# Minibinder variants against a Blattabacterium 4'-phosphopantetheinyl transferase superfamily protein

The target is a 4'-phosphopantetheinyl transferase superfamily protein from Blattabacterium.

Target sequence: MDFYPYKFYNLHTKIIVFRWVRWEHFLENMFLEKRILSDKEKMFFLSLSEKRKREFLGIRYALRYIGMKMNIFYNEKRKPFLFSEGKYISLSHSFEKIAIAISSYHIGIDIEKLRHKIVKIKKKFLREDESIFINPNYEEDYLHIIWGIKESLYKLEGGIFYSFLDHYKVSPFCLKKDSCISCWIIKKTYSKKYSAFYRKIEEHYLVYIIDK

Starting binder sequence: MSLLEEAKKVFKEFMEGLNSEFTQEEYMKKALAILKKHGRLPKDFDVNDDSDLQQGVEAAYFGILDVIENGLDD

Modelled complex:
């Protein structure tokens, strides 16, 4: 009884994107009414915030959908962490969509709904050397991809650097022609290059970075 | 100070101020504190949680703009 999730799979990385609006209630009923959850798990699930409930169901659905068995543990903040040797998990959600990535490599993932409001903040994240390659007919698309890359780099570093202008740089790319974008974390004593990937999913951009 | 007044003040200071004294990190912390003070963030929200990090960035930039643009007040 799956909705139509979007899948982006390769040998090392599996990414799946769901739409909550269409099957959130279905999944909730499936897990509670069909006795898939123990009584302890049901009580724990019912105690979660709406965000944590979405994560709880989304992780379990994604693992079942891709056929992976992983142990799911919860810390004292009721945040899930997955116990599976050699795997990294990244989550992101935006409005009705949740993105889940499971990879043999350290991975940062971001999903963002396109909103014109991003133009109002571009001067705080968009570098001058980035603005020069933006096609003005697709400004919001470029801005969301660049923002998503910088959020993914920030996630990959665990939130150590907050200057999207100074510490993160996106190399020139051509929308719809380039599917892989070079990007950089820049520090005083070194810089590190990454490859970012993006997909447009309805009115959202999915961006992910794999640290091989 | 009302939610609307605080949101306008912090956003204006951030957008118009010199980055040397008002960093992206400082803005995010102040914006989230304002939103939390006025009940606009979930009770279990934790800015130090990786899964909440994106929600915090979203709230600090888009949530504050929503308050300003729609005249939302507590």
């Amino acid at each position: 009884m799956d909705f139509y999730p979007y899948k982006f799979y390769n040998l090392h990385t599996k990414i799946i994107v769901f739409r909550w609006v269409r099957w959130e209630h279905f999944l909730e009923n499936m897990f509670l009414e069909k006795r898939i959850l123990s009584d302890k798990e049901k009580m724990f699930f019912l105690s979660l915030s709406e965000k944590r409930k979405r994560e709880f169901l989304g992780i379990r659905y994604a693992l079942r959908y891709i056929g992976m068995k992983m142990n799911i543990f919860y810390n004292e903040k009721r945040k899930p962490f997955l116990f599976s040797e050699g795997k990294y998990i990244s989550l992101s959600h935006s409005f009705e969509k949740i993105a889940i990535a499971i990879s043999s490599y350290h991975i940062g993932i971001d999903i963002e709904k396109l909103r014109h409001k991003i133009v109002k903040i571009k001067k705080k994240f968009l570098r001058e050397d980035e603005s020069i390659f933006i096609n003005p007919n697709y400004e919001e698309d470029y801005l969301h991809i660049i923002w998503g890359i910088k959020e993914s780099l920030y996630k990959l570093e665990g939130g150590i650097f907050y200057s999207f202008l100074d510490h993160y740089k996106v190399s020139p790319f051509c929308l719809k022609k380039d599917s892989c974008i070079s990007c950089w974390i820049i520090k005083k004593t070194y810089s590190k290059k990454y490859s970012a990937f993006y997909r447009k999913i309805e009115e959202h951009y999915l961006v992910y970075i794999i640290d091989k | 100070m009302s939610l609307l007044e605080e949101a306008k003040k912090v956003f204006k200071e951030f957008m118009e101020g010199l980055n040397s004294e008002f960093t992206q990190e400082e803005y995010m912390k102040k914006a989230l504190a304002i939103l939390k003070k006025h009940g606009r963030l979930p009770k279990d929200f934790d800015v130090n949680d990786d899964s909440d990090l994106q929600q915090g960035v979203e709230a600090a930039y888009f949530g504050i703009l929503d308050v300003i643009e729609n005249g939302l007040d507590d």

All structures and binding outcomes here are computed predictions, not laboratory measurements.

## Helix 3 and the loop before it

Round 1 makes Asp50→Pro and Gln54→Ala in the binder's helix 3. After these mutations, the binder is predicted to hold the target far more tightly than the starting design does. Asp50 only grazes target Lys79 and Lys155, whereas Pro50 rests on target Gly159. Gln54 hydrogen-bonds to target Ser92, Asp110 and the Ile111 backbone; Ala54 gives these up and sits against target Tyr154 and Lys155.

Elsewhere, binder Phe45, Glu58 and Phe62 gain contacts, while Asp49 and Ser51 lose their links to target Arg52. Proline suits the beginning of a helix, and alanine may let this one seat more closely, but their contributions cannot be separated. This variant becomes the parent, the design on which further mutations are made.

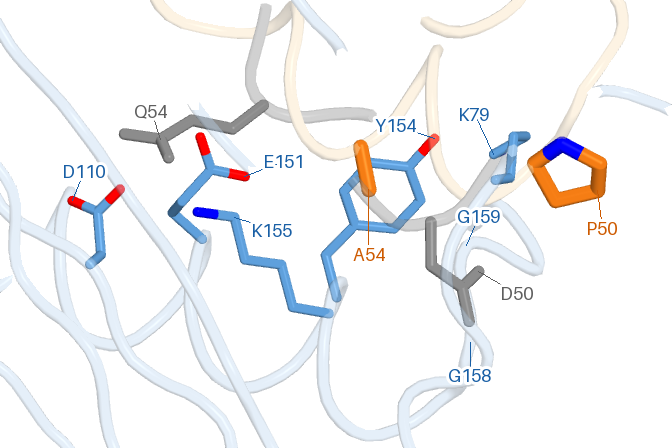
Gln54→Ala and Asp50→Pro, with old side chains gray, new ones orange, and target residues including Lys79, Tyr154, Lys155 and Gly159 blue. In every panel, a dashed line is a polar contact in that particular model; the text follows the consensus of the predictions, so the two can differ.

Round 2 pairs Phe45→Trp in the loop with Leu65→Tyr in helix 3. This variant is predicted to bind far worse and has no reliable pose. In the parent, Phe45 lies against target Lys51 and Leu65 against target Lys117. Lysine's hydrocarbon stem offers a narrow packing surface, which may not accommodate one or both larger replacements. The parent stays.

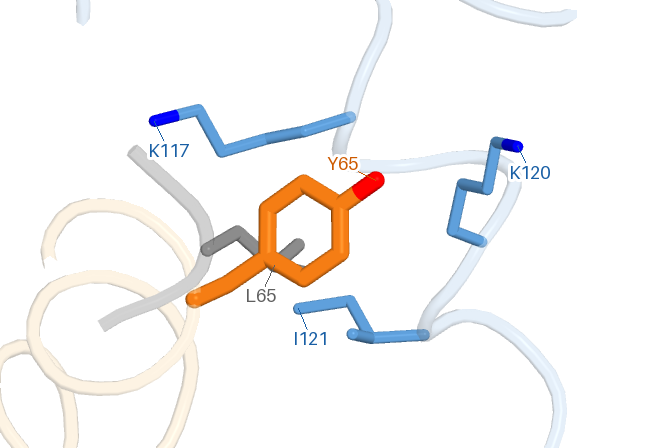
Leu65→Tyr beside target Lys117, Lys120 and Ile121.

Round 3 tries Pro50→Tyr and Ala54→Met. The computed verdict is greatly reduced binding, with the binder's placement uncertain. Both mutations add bulk where compact residues meet target Gly159, Tyr154 and Lys155, so crowding is a plausible cause. Neither is kept.

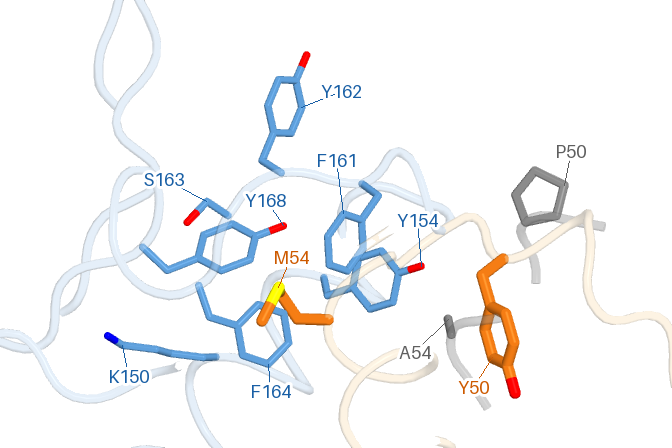
Ala54→Met and Pro50→Tyr laid onto the parent's pose, near target Tyr154, Phe161, Tyr162 and Phe164.

Round 4 makes Asp52→Gly and Asp66→Thr, toward opposite ends of helix 3. With these, the modelled grip is much looser than the parent's. Asp52 forms salt bridges with target Arg52 and Lys79, and Asp66 with target Arg115 and Lys117. No dependable pose emerges, but neutral replacements cannot supply those charge pairs, and glycine may also weaken the helix. Both aspartates stay.

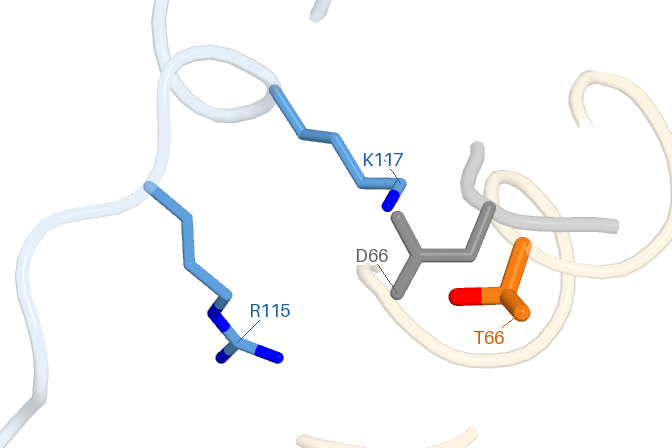
Asp66→Thr with target Arg115 and Lys117.

Round 5 combines Met28→Gln in helix 2 with Gln55→Ile in helix 3. The prediction for this variant is far worse binding, without a settled pose. Met28 leans on target Phe161, a ring that probably prefers methionine to a polar amide. Gln55 only brushes target Lys51 and Lys155, so its contacts explain little. The parent is retained.

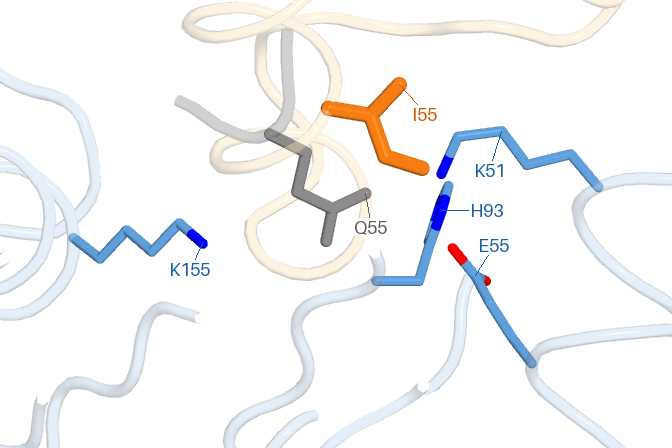
Gln55→Ile laid onto the parent's pose, among target Lys51, Glu55, His93 and Lys155.

Round 6 introduces Ala54→Trp and Gln55→Trp. The verdict is a large predicted loss of binding, and the variant cannot be placed with confidence. Trading a methyl group for an indole beside target Tyr154 and Lys155 likely obstructs the helix, although the second tryptophan, at a position with little previous contact, may contribute. Both are dropped.

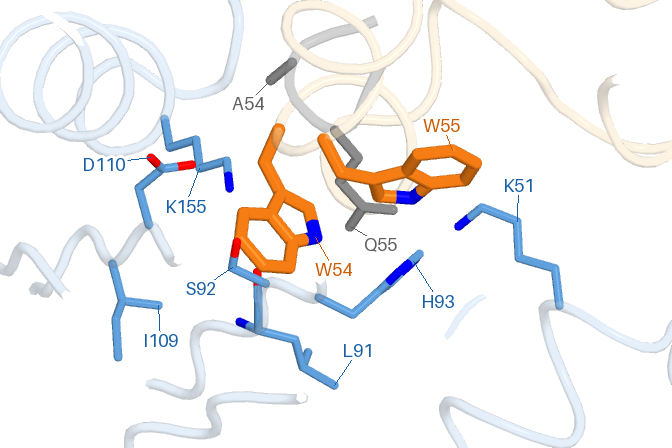
Ala54→Trp and Gln55→Trp laid onto the parent's pose, near target Lys51, Ser92, Asp110 and Lys155.

Round 7 pairs Ala54→Met with Phe62→Tyr. After these changes, the binder is expected to hold on far more loosely than the parent. Met54 still meets target Tyr154 but exchanges Lys155 for Gly158. Tyr62 keeps the phenylalanine's contacts with target Arg115, Lys117 and Ile118 but loses Ile121 and His144.

The binder also shifts, breaking hydrogen bonds from its Asp44 to target Ser49 and from its Glu58 to target Ser94, and pulling Phe45 off target Lys51. Either the longer methionine or the added hydroxyl could displace the helix. The parent stands.

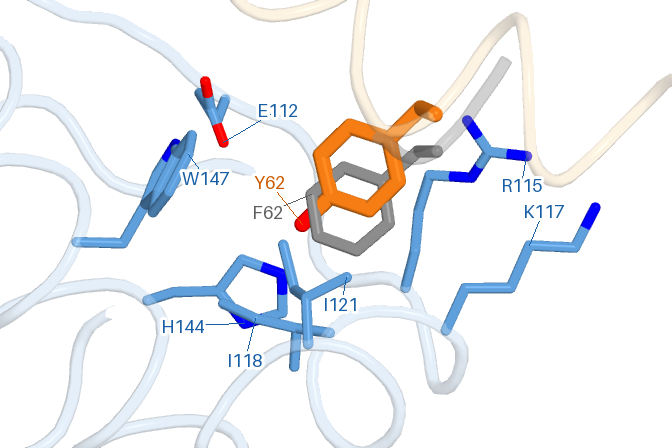
Phe62→Tyr among target Arg115, Lys117, Ile118, Ile121 and His144.

Round 8 tests Phe45→Glu and Ala54→Phe. In the model, this variant binds much worse and finds no clear position. Glutamate might pair with target Lys51, but it removes the ring that packs there. Phenylalanine again enlarges position 54 beside target Tyr154 and Lys155, consistent with limited room. Neither carries forward.

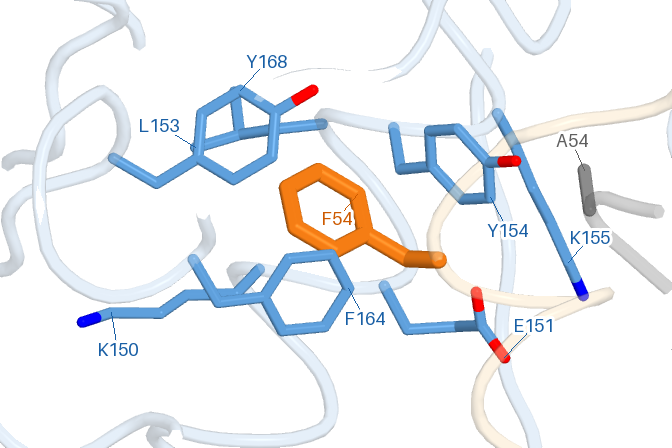
Ala54→Phe laid onto the parent's pose, near target Glu151, Tyr154, Lys155 and Phe164.

## Contacts across the three helices and the loop

Round 9 makes Glu25→Lys in helix 2 and Asp49→Glu in the loop. The predicted verdict is sharply reduced binding, with no trustworthy pose. In the parent, Glu25 lies against target Phe161 and Asp49 pairs with target Lys79. A new positive charge may suit this lysine-rich site poorly, and the longer acid may misalign the salt bridge. The parent is unchanged.

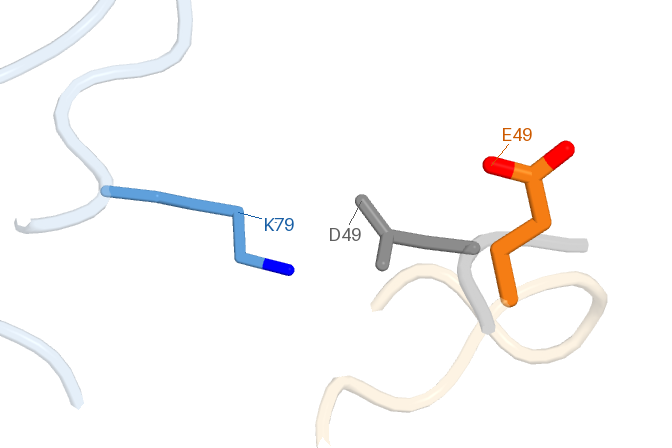
Asp49→Glu laid onto the parent's pose, beside target Lys79.

Round 10 changes helix 1 with Phe14→Trp and Met15→Tyr. Afterward, the computed hold is far weaker than the parent's, and the pose is unresolved. Phe14 packs against target Lys124 and Met15 against target Ile121, Lys123 and Lys124; they also make backbone hydrogen bonds to Lys124 and Lys123, respectively. Bulkier side chains may prevent the close approach those bonds need. Both mutations are discarded.

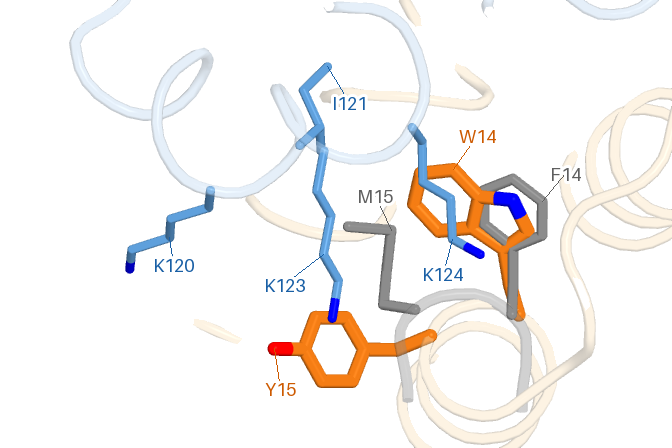
Met15→Tyr and Phe14→Trp laid onto the parent's pose, with target Lys120, Ile121, Lys123 and Lys124.

Round 11 tries Tyr61→Phe and Asn70→Asp in helix 3. This variant comes out far worse in predicted binding and lacks a reliable placement. Tyr61 rests on target Ile121 and Trp147, packing that phenylalanine could in principle preserve, and Asn70 scarcely reaches target Lys117. These contacts do not explain the loss. The parent stays.

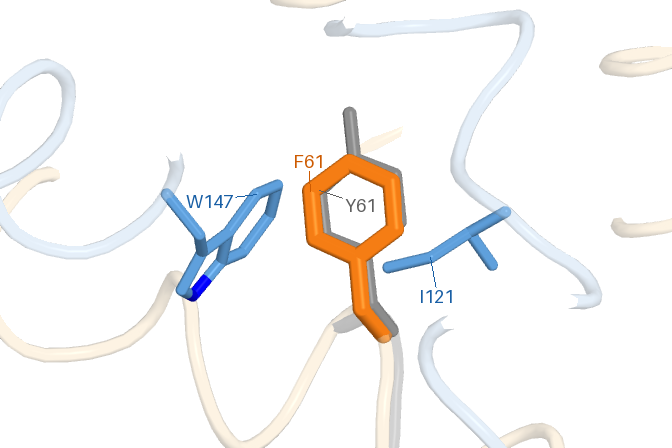
Tyr61→Phe laid onto the parent's pose, next to target Ile121 and Trp147.

Round 12 combines Met15→Gly with Asp46→Pro. The modelled verdict is much weaker binding, with no well-defined complex. Glycine removes the helix 1 side chain that covers target Ile121, Lys123 and Lys124. Proline removes the loop's charge partner for target Lys77 and restricts the backbone. Either could be costly, and neither is kept.

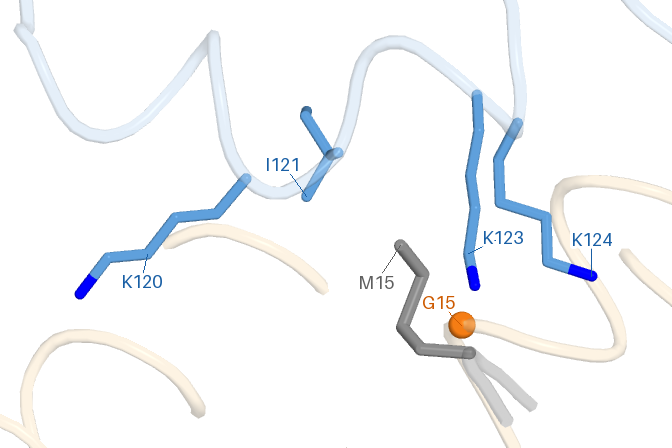
Met15→Gly laid onto the parent's pose, near target Ile121, Lys123 and Lys124.

Round 13 makes Phe14→Glu and Glu25→Leu. With this pair, the binder is predicted to hold on far more loosely, and its pose is uncertain. An acid near target Lys124 and a leucine near target Phe161 both look chemically reasonable. However, the ring at 14 may support helix 1 packing, and the acid at 25 may matter beyond its direct contact. The parent remains.

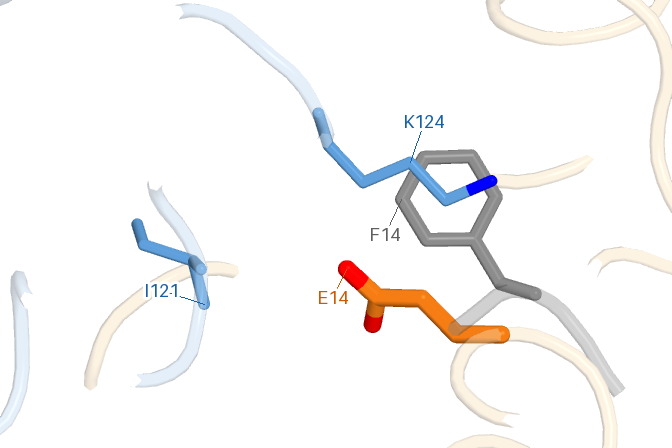
Phe14→Glu laid onto the parent's pose, beside target Ile121 and Lys124.

## Around target Glu112 and Glu151

Round 14 introduces Leu53→Met and Glu58→Ser in helix 3. This variant is predicted to bind better than the parent. Leu53 hardly reaches target Tyr154, whereas Met53 settles against target Phe161. Glu58 hydrogen-bonds to target Ser94 but sits close to the like charge of target Glu112; Ser58 instead hydrogen-bonds to Glu112.

Binder Val57 gains contact with target Phe164, binder Phe62 trades target His144 for Glu112 and Trp147, and binder Phe45 leaves target Lys51. Relief of charge repulsion is a plausible reason for the gain, though the new packing may share in it. This variant becomes the parent.

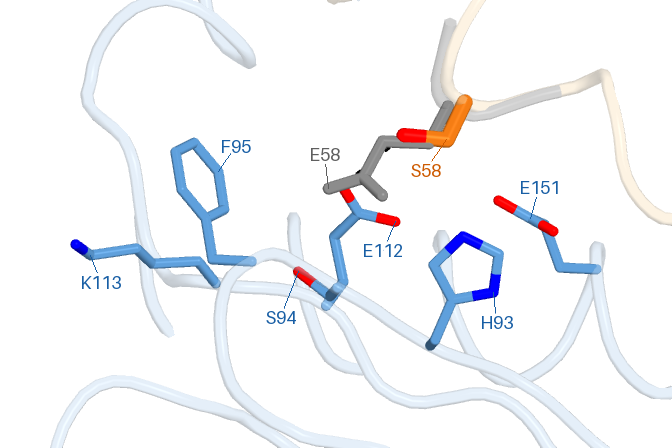
Glu58→Ser among target His93, Ser94, Glu112 and Glu151.

Round 15 pairs Phe14→Tyr with Val57→Thr. The computed verdict is improved binding. Tyr14 preserves the packing and backbone hydrogen bond with target Lys124. Thr57, similar in shape to valine, keeps contact with target Trp147, Glu151 and Phe164, loses Tyr154, and adds a hydrogen bond to Glu151. Giving that carboxylate a partner may help, but the effect is not isolated from Tyr14. Both mutations are kept.

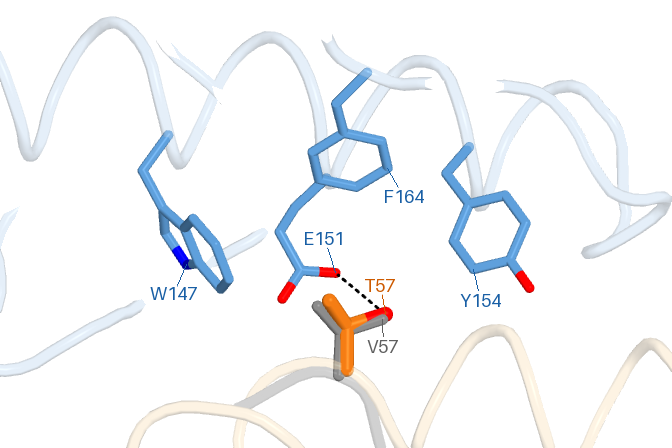
Val57→Thr with target Trp147, Glu151, Tyr154 and Phe164.

## The whole interface

The best design is the round 15 variant, carrying Phe14→Tyr, Asp50→Pro, Leu53→Met, Gln54→Ala, Val57→Thr and Glu58→Ser. Its interface is modelled with confidence, and it is predicted to bind far better than the starting design.

Final binder sequence: MSLLEEAKKVFKEYMEGLNSEFTQEEYMKKALAILKKHGRLPKDFDVNDPSDMAQGTSAAYFGILDVIENGLDD

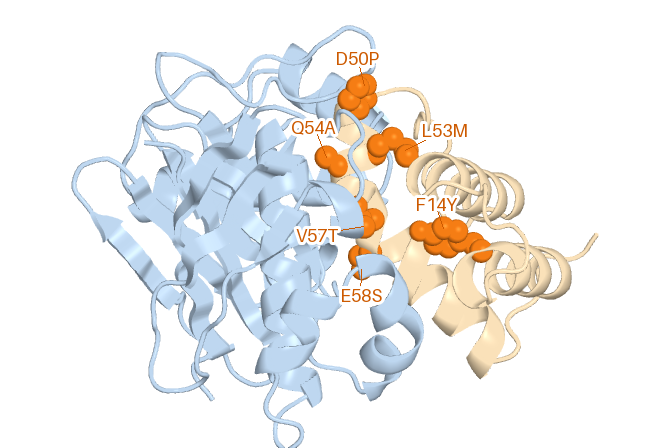
The final complex, with the target pale blue, the binder pale orange, and side chains that differ from the start as orange spheres.

The predictions favor a binder whose helix 3 carries most of the interface, with compact residues at 50 and 54: proline against target Gly159 and alanine against target Lys155. Small hydroxyl side chains at 57 and 58 suit target Glu151 and Glu112, while binder Tyr61 and Phe62 cover target Ile121 and Trp147. On the flanks, the favored designs place phenylalanine or tyrosine at 14 and methionine at 15 against target Lys124, and binder Gln24, Glu25 and Met28 against target Phe161. Acids at binder positions 44, 46, 49, 52, 66 and 69 pair with the target's surrounding lysines and arginines.

The predictions argue against bulk at 54, an acid at 58, tryptophan or glutamate at 14, and removal of the salt-bridging aspartates. Even conservative aromatic swaps at 61 and 62 appear in variants with much weaker predicted binding. Because every round changes two residues, each single-position preference remains an inference.